User: What is the starting design, and how does it sit on its target?

Advisor: It is a nanobody against a 3D domain-containing protein from Desulfosporosinus. All structures and binding effects here are computed predictions, not laboratory measurements.

Target, possibly one domain of the protein: MGGLRPNLVVLFDTLPIGARVIVGTDSSEWVGNYGGVIDGVLFLTNARLFSNVGNPIDGIQSVVRIPIINLQYVSY

Starting nanobody: QVQLQESGGGLVQAGGSLRLSCAVSGITISTYNLYWYRQAPGKQRELVAIIEDDGEAEYADSAKGRFTISRDNTKNTVYLQMDNLKPEDTAVYYCNANDDDDNYWGQGTQVTVSS

In silico complex, binder last:
Amino acid sequence: MGGLRPNLVVLFDTLPIGARVIVGTDSSEWVGNYGGVIDGVLFLTNARLFSNVGNPIDGIQSVVRIPIINLQYVSY
Amino acid sequence: QVQLQESGGGLVQAGGSLRLSCAVSGITISTYNLYWYRQAPGKQRELVAIIEDDGEAEYADSAKGRFTISRDNTKNTVYLQMDNLKPEDTAVYYCNANDDDDNYWGQGTQVTVSS
Repeated sequence: MGGLRPNLVVLFDTLPIGARVIVGTDSSEWVGNYGGVIDGVLFLTNARLFSNVGNPIDGIQSVVRIPIINLQYVSY
Repeated sequence: QVQLQESGGGLVQAGGSLRLSCAVSGITISTYNLYWYRQAPGKQRELVAIIEDDGEAEYADSAKGRFTISRDNTKNTVYLQMDNLKPEDTAVYYCNANDDDDNYWGQGTQVTVSS
């Protein structure tokens, strides 16, 4: 059964737009501002990607789209 | 000094239309992503639409087919055309502009849709 994870749905319902967050995927972390969710896709603004060892991979990106199904954790 | 000023809100009957404008000064919007958010009473602010610097637009499910985001770089302005309005569209609408380095917000404009 696909769909949004219940704990992430509750979190994003309470997280204010613009809050600074760290989101983890399988191999990396994004640090950016919470920009909202559309159709199960998380938008981060002014975001930067870090490797699992904490090294920045790219420069700051104005907007990044991360499918919520790919998230392992959100820290804020 | 950068300023984003929303206008065009007001009271409208259900089924009606409004066009919101966000006039921007202090920056040139051509390289910025532009957004409309809204916040209904007692709810968190939510993303309604985005239009990127290349003109590509995306919409929340609640807005698809009824709302159109557009940009006019020559007037330094972003628009939200809202058609077939419903009472649940009642909210303060905010524009937002960002690029790699900067992120700017307007003060909001009230939209009230009566049944």

Numbering is sequential along each chain, and residues are the nanobody's unless marked as the target's. Framework residues Y37, R45, L47 and W105 cover a greasy patch formed by target I17, G35, I38 and F43. CDR1 and CDR3 hydrogen-bond to target loop residues N46 and S62, while CDR2 forms salt bridges with target R65.

User: In CDR3, N98 hydrogen-bonds to target N46 and the target S62 backbone, and D99's backbone bonds to target N46. Does N98->D + D99->H disrupt association?

Advisor: Yes, predicted association is severely disrupted, with no reliable pose. Aspartate lacks asparagine's hydrogen-bond donor, which may matter, though either mutation could be responsible.

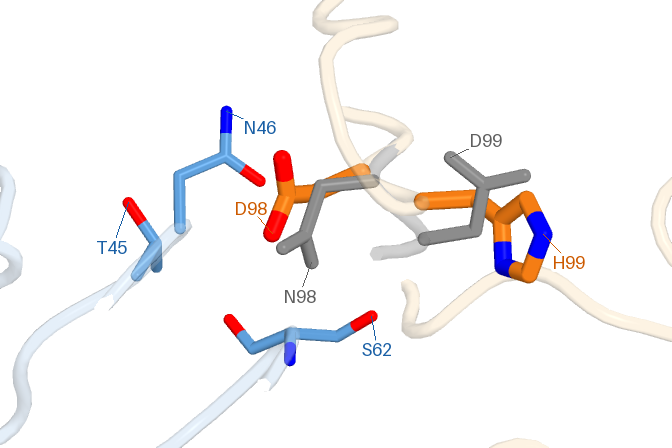
N98->D + D99->H near target T45, N46 and S62, with old side chains gray, new ones orange and target residues blue. Throughout, dashed lines are the polar contacts of just the one model drawn; the text counts only contacts that most of the models share.

User: N103 in CDR3 also hydrogen-bonds to target N46. What's N103->K likely to do to binding?

Advisor: Likely diminish it greatly. No convincing complex emerges, perhaps because long, charged lysine fits poorly here.

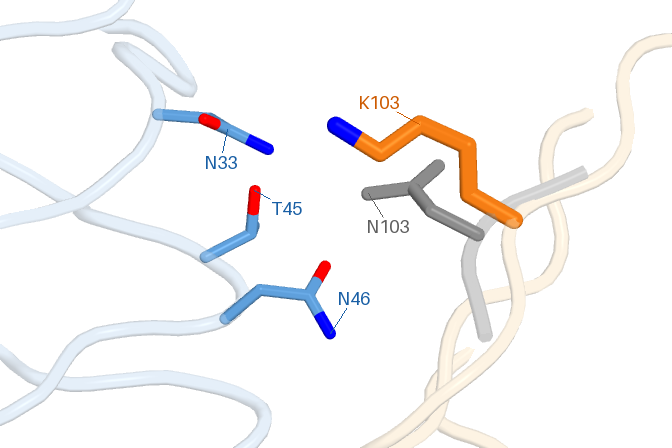
N103->K beside the target's N33, T45 and N46.

User: D100 bonds to target N46 through its backbone, and to the target S62 backbone. Would D100->F tighten or loosen the grip?

Advisor: Loosen it sharply, in the prediction. The pose becomes uncertain; a rigid aromatic ring may not suit these polar loops.

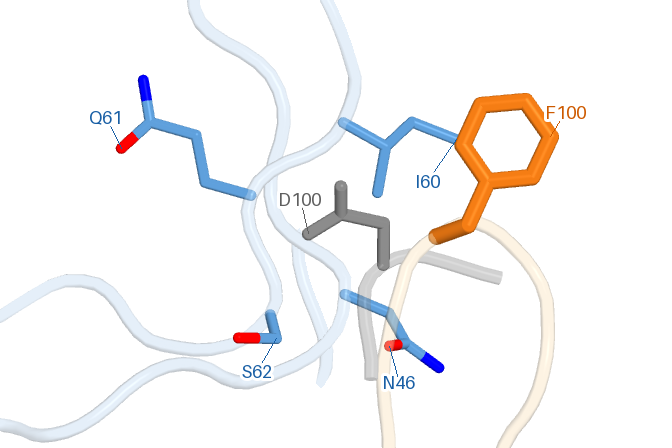
D100->F with target N46, I60, Q61 and S62.

User: D101 only grazes target N46. Which way does binding move with D101->E?

Advisor: Upward: predicted binding improves, making this the running best. E101 still just grazes target N46, while D100 trades its bond to target S62 for contact with target I60. The loop may settle differently.

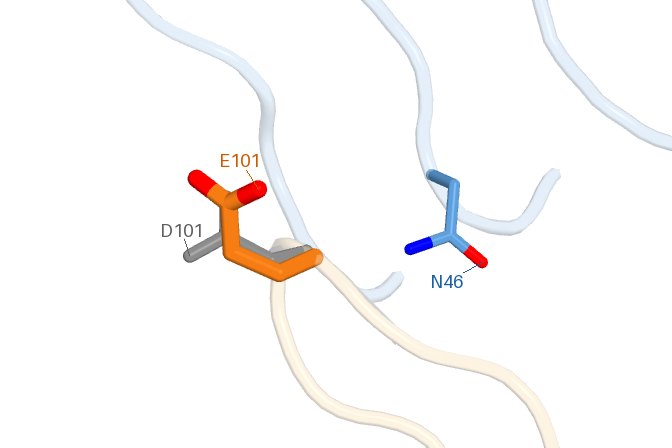
D101->E near target N46.

User: E58 in CDR2 pairs with target R65, and E101 skims target N46. Does E58->L + E101->D weaken the interaction?

Advisor: Yes, the modelled interaction weakens drastically and has no dependable pose. The starting design docks with D101, so the lost charge at 58 is the likelier cause.

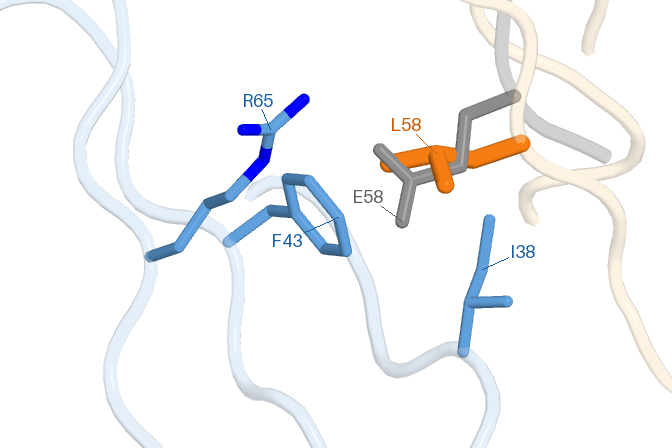
E58->L with target I38, F43 and R65.

User: N33 in CDR1 hydrogen-bonds to target S62, and E52 in CDR2 pairs with target R65. Does N33->G + E52->D disrupt association?

Advisor: Yes, heavily, in the prediction, and docking is unresolved. Glycine removes a bonding side chain and aspartate shortens an acid's reach; this step cannot separate the two.

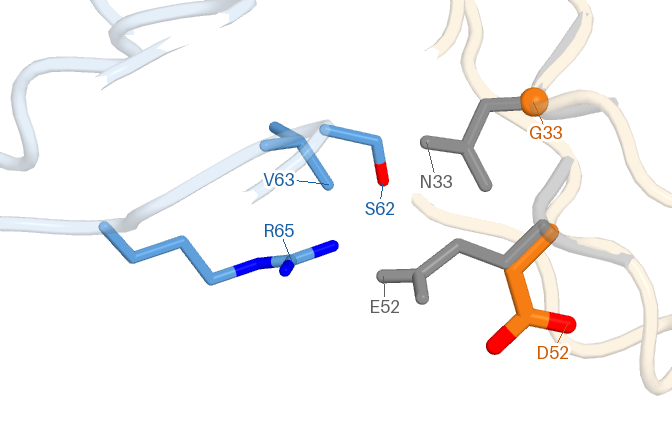
N33->G + E52->D overlaid on the earlier pose, near target S62, V63 and R65.

User: N98 links target N46 and S62, and D99's backbone holds target N46. What's N98->H + D99->G likely to do?

Advisor: Likely diminish binding greatly, leaving no trustworthy pose. Histidine may be too bulky, or glycine may make the loop too flexible.

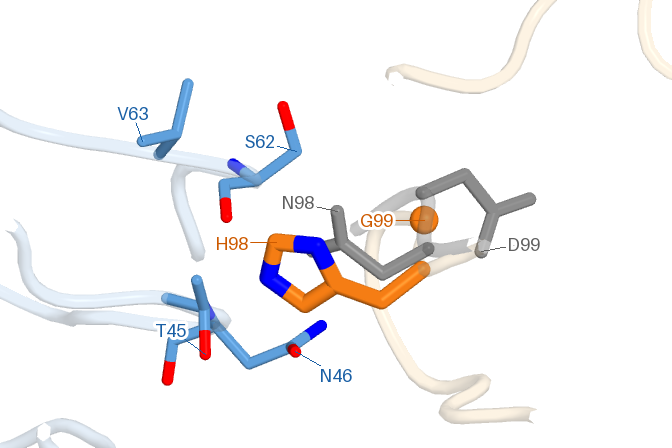
N98->H + D99->G overlaid on the earlier pose, near target T45, N46, S62 and V63.

User: N33 and N98 both bond to target S62. Would N33->S + N98->E tighten or loosen the grip?

Advisor: Loosen it greatly, as modelled, with no clear placement. Serine may fall short, and glutamate cannot donate hydrogen bonds as an amide does.

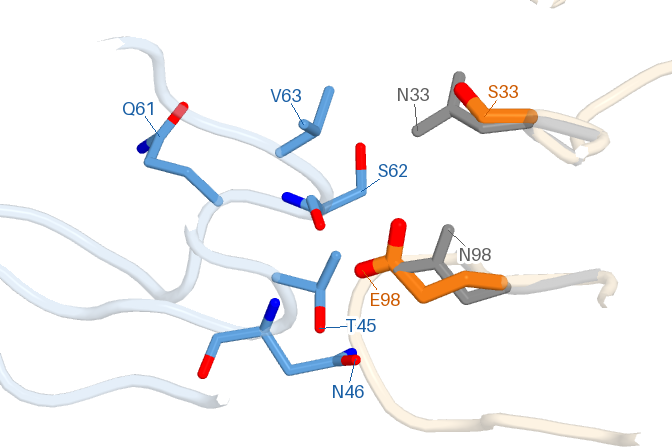
N33->S + N98->E overlaid on the earlier pose, near target T45, N46, Q61, S62 and V63.

User: Y35 in CDR1 brushes target T45, S62 and V63, and D99's backbone bonds to target N46. Which way does Y35->T + D99->E move binding?

Advisor: Steeply downward, in the prediction, without a settled pose. Losing the ring may leave a gap, though the longer acid could also contribute.

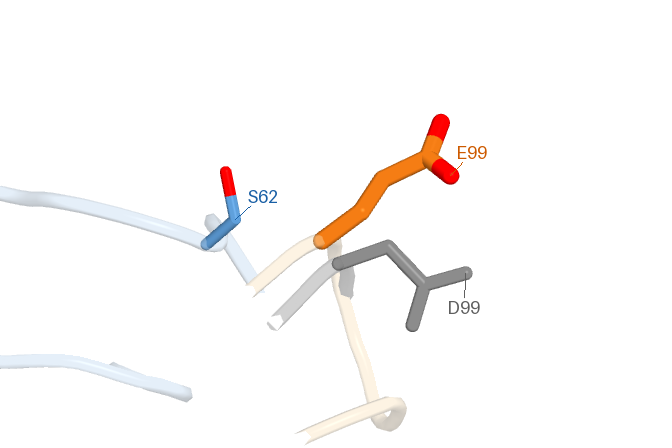
D99->E near target S62.

User: Y35 makes those light contacts, while D100 touches target N46 and I60. Does Y35->L + D100->N weaken the interaction?

Advisor: Yes, predicted binding is far weaker. L35 makes no lasting contact, and N100 keeps only the backbone bond. N33 meets target V63 and N103 bonds to target T45, but N98 loses both its bonds, which probably outweighs those gains.

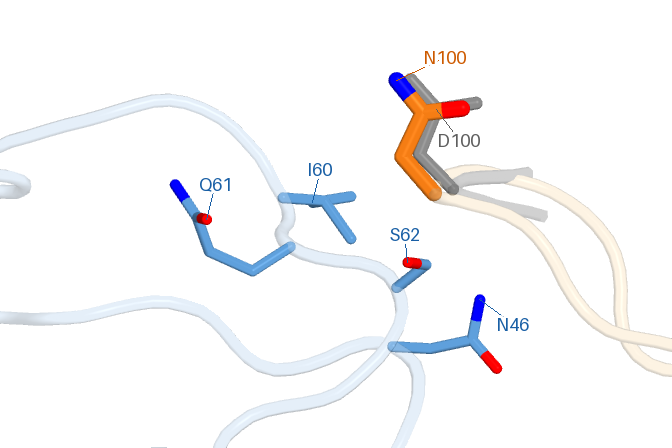
D100->N with target N46, I60, Q61 and S62.

User: Does N98->D alone, at the link between target N46 and S62, disrupt association?

Advisor: Yes, predicted association is badly disrupted and the pose is unreliable. The shape hardly changes, suggesting that this site needs a neutral amide able to donate hydrogen bonds.

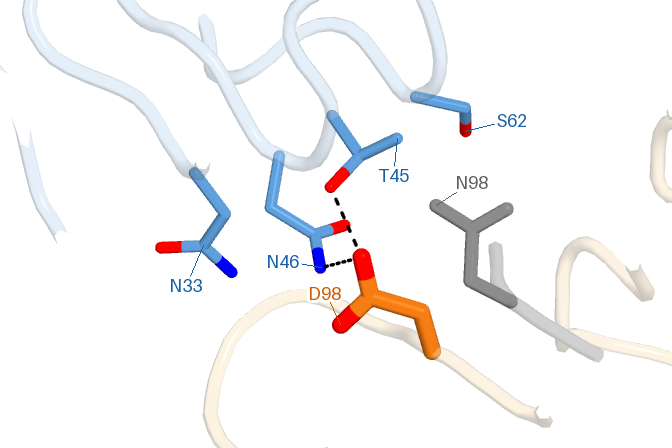
N98->D beside the target's N33, T45, N46 and S62.

User: What's N33->G alone likely to do, given N33's bond to target S62?

Advisor: Likely diminish binding greatly; no credible pose remains. This mutation could account for the earlier result with E52->D, probably through the missing bond or added flexibility.

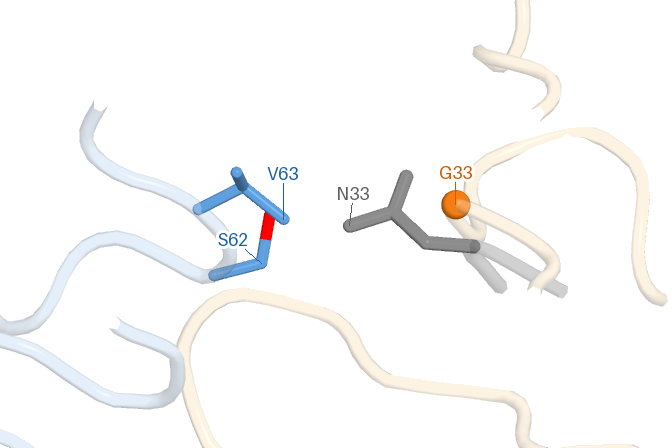
N33->G near target S62 and V63.

User: Y59 in CDR2 skims target I38, and D99's backbone bonds to target N46. Would Y59->L + D99->L tighten or loosen the grip?

Advisor: Loosen it, in the prediction. L59 still skims target I38, and L99 merely brushes target S62. L47, I50 and N98 gain contact with target G36, F43 and T45, respectively. However, N33 loses its bond to target S62, and positions 98 to 100 lose theirs to target N46, the probable cost.

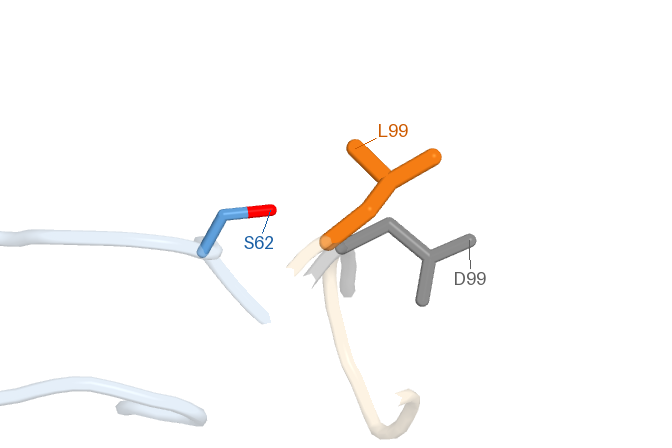
D99->L near target S62.

User: D54 in CDR2 has no stable contact, and Y59 skims target I38. Which way does D54->N + Y59->H move binding?

Advisor: Upward: predicted binding improves, and both mutations join the running best. N54 stays clear, H59 lightly touches target I38 and D39, and N103's bond to target N46 disappears. These contacts don't explain the gain.

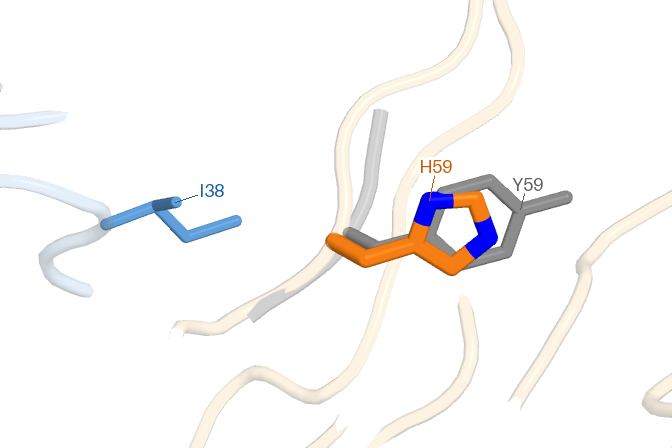
Y59->H near target I38.

User: N33 bonds to target S62, and H59 brushes target I38 and D39. Does N33->D + H59->S weaken the interaction?

Advisor: Yes, the computed interaction weakens. D33 and S59 keep those contacts, L47 and E52 meet target G36 and V63 respectively, and E56 pairs with target R65. The contacts leave the decline unexplained.

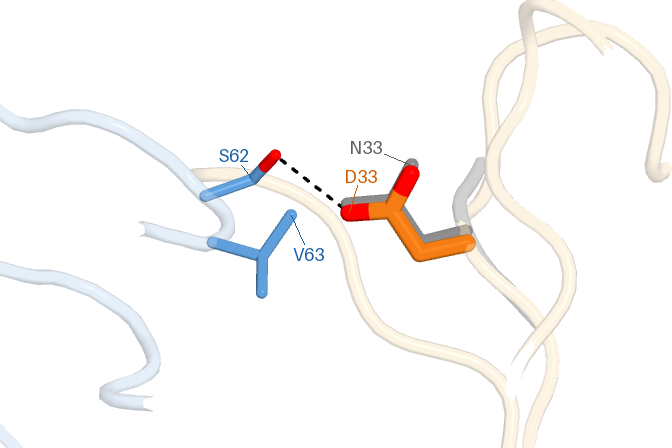
N33->D near target S62 and V63.

User: E52 pairs with target R65, and D100 touches target N46 and I60. Does E52->D + D100->E disrupt association?

Advisor: No, predicted association is promoted, and this becomes the running best. D52 keeps the salt bridge; E100 keeps the backbone bond and now rests against target S62. N33, L47 and E58 gain contact with target V63, G36 and F43, respectively. The fit seems closer, though neither mutation can be credited alone.

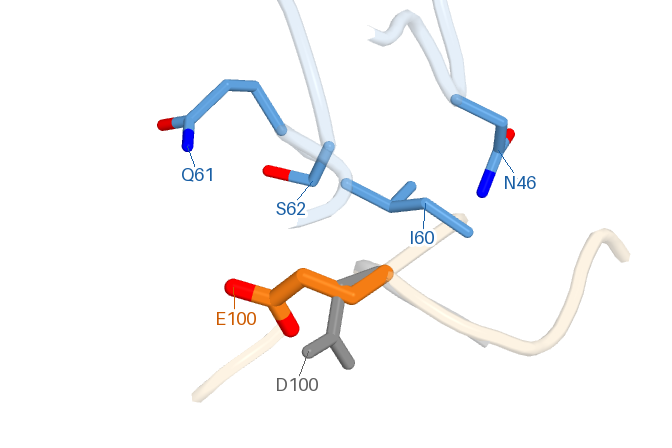
D100->E with target N46, I60, Q61 and S62.

User: T28 in CDR1 has no regular contact, and D52 pairs with target R65. What's T28->D + D52->L likely to do?

Advisor: Likely diminish binding greatly, with docking left uncertain. Leucine cannot form a salt bridge, making it the stronger suspect.

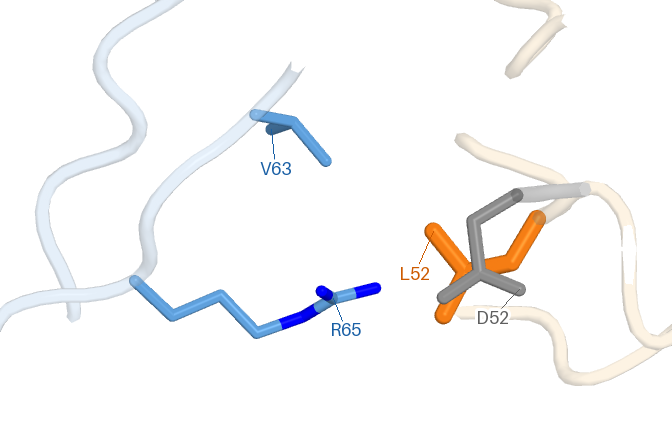
D52->L overlaid on the earlier pose, near target V63 and R65.

User: I50 in CDR2 lies against target F43, and E58 touches target I38 and F43 while pairing with target R65. Would I50->S + E58->L tighten or loosen the grip?

Advisor: Loosen it drastically, as modelled, with no firm pose. Losing hydrophobic cover, an ion pair or both could explain it.

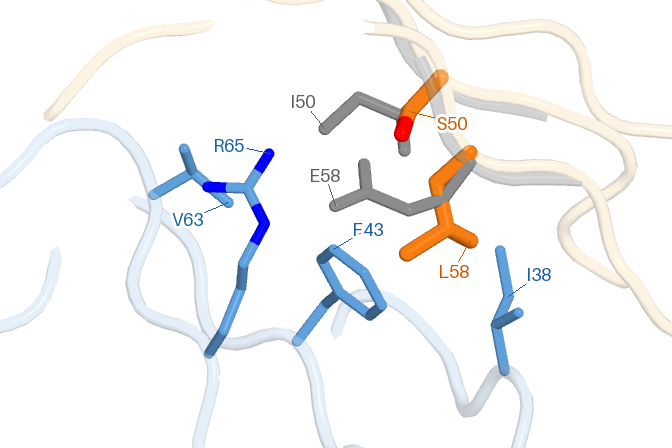
I50->S + E58->L overlaid on the earlier pose, near target I38, F43, V63 and R65.

User: Y35 now rests on target T45, and D99's backbone bonds to target N46. Which way does Y35->S + D99->P move binding?

Advisor: Far downward, in the prediction, and the placement is doubtful. Serine gives up the ring's bulk, while proline restricts the backbone and removes its NH; either could hurt.

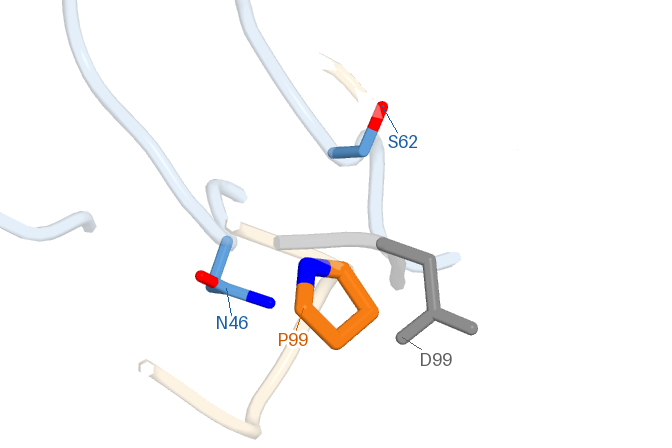
D99->P overlaid on the earlier pose, near target N46 and S62.

User: Which design is best overall?

Advisor: The one carrying E52->D + D54->N + Y59->H + D100->E + D101->E. It has a confidently modelled interface and far better predicted binding than the start.

Final nanobody: QVQLQESGGGLVQAGGSLRLSCAVSGITISTYNLYWYRQAPGKQRELVAIIDDNGEAEHADSAKGRFTISRDNTKNTVYLQMDNLKPEDTAVYYCNANDEEDNYWGQGTQVTVSS

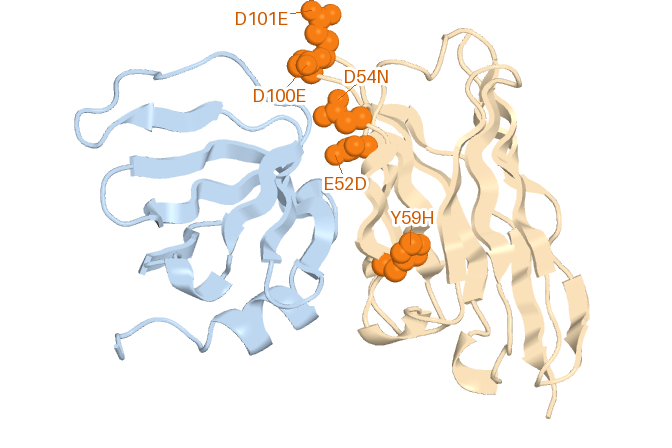
The final complex, with the target pale blue, the nanobody pale orange and side chains that differ from the start as orange spheres.

User: What does this target want from a binder?

Advisor: The predictions favor precise polar contacts around a hydrophobic patch. Target N46 and S62 suit asparagine at 33 and 98, backed by main-chain bonds from 99 and 100. Target R65 suits acids at 52 and 58. Y37, R45, L47, I50 and W105 cover the patch around target I17, I38 and F43, although only I50 is varied here.

The favored changes are conservative ones among acids at 52, 100 and 101, plus N54 with H59. The predictions argue against glycine at 33, aspartate at 98, phenylalanine at 100 and lysine at 103. They also disfavor shrinking Y35, replacing D99 or putting leucine at 52 or 58, though that evidence comes only from paired mutations.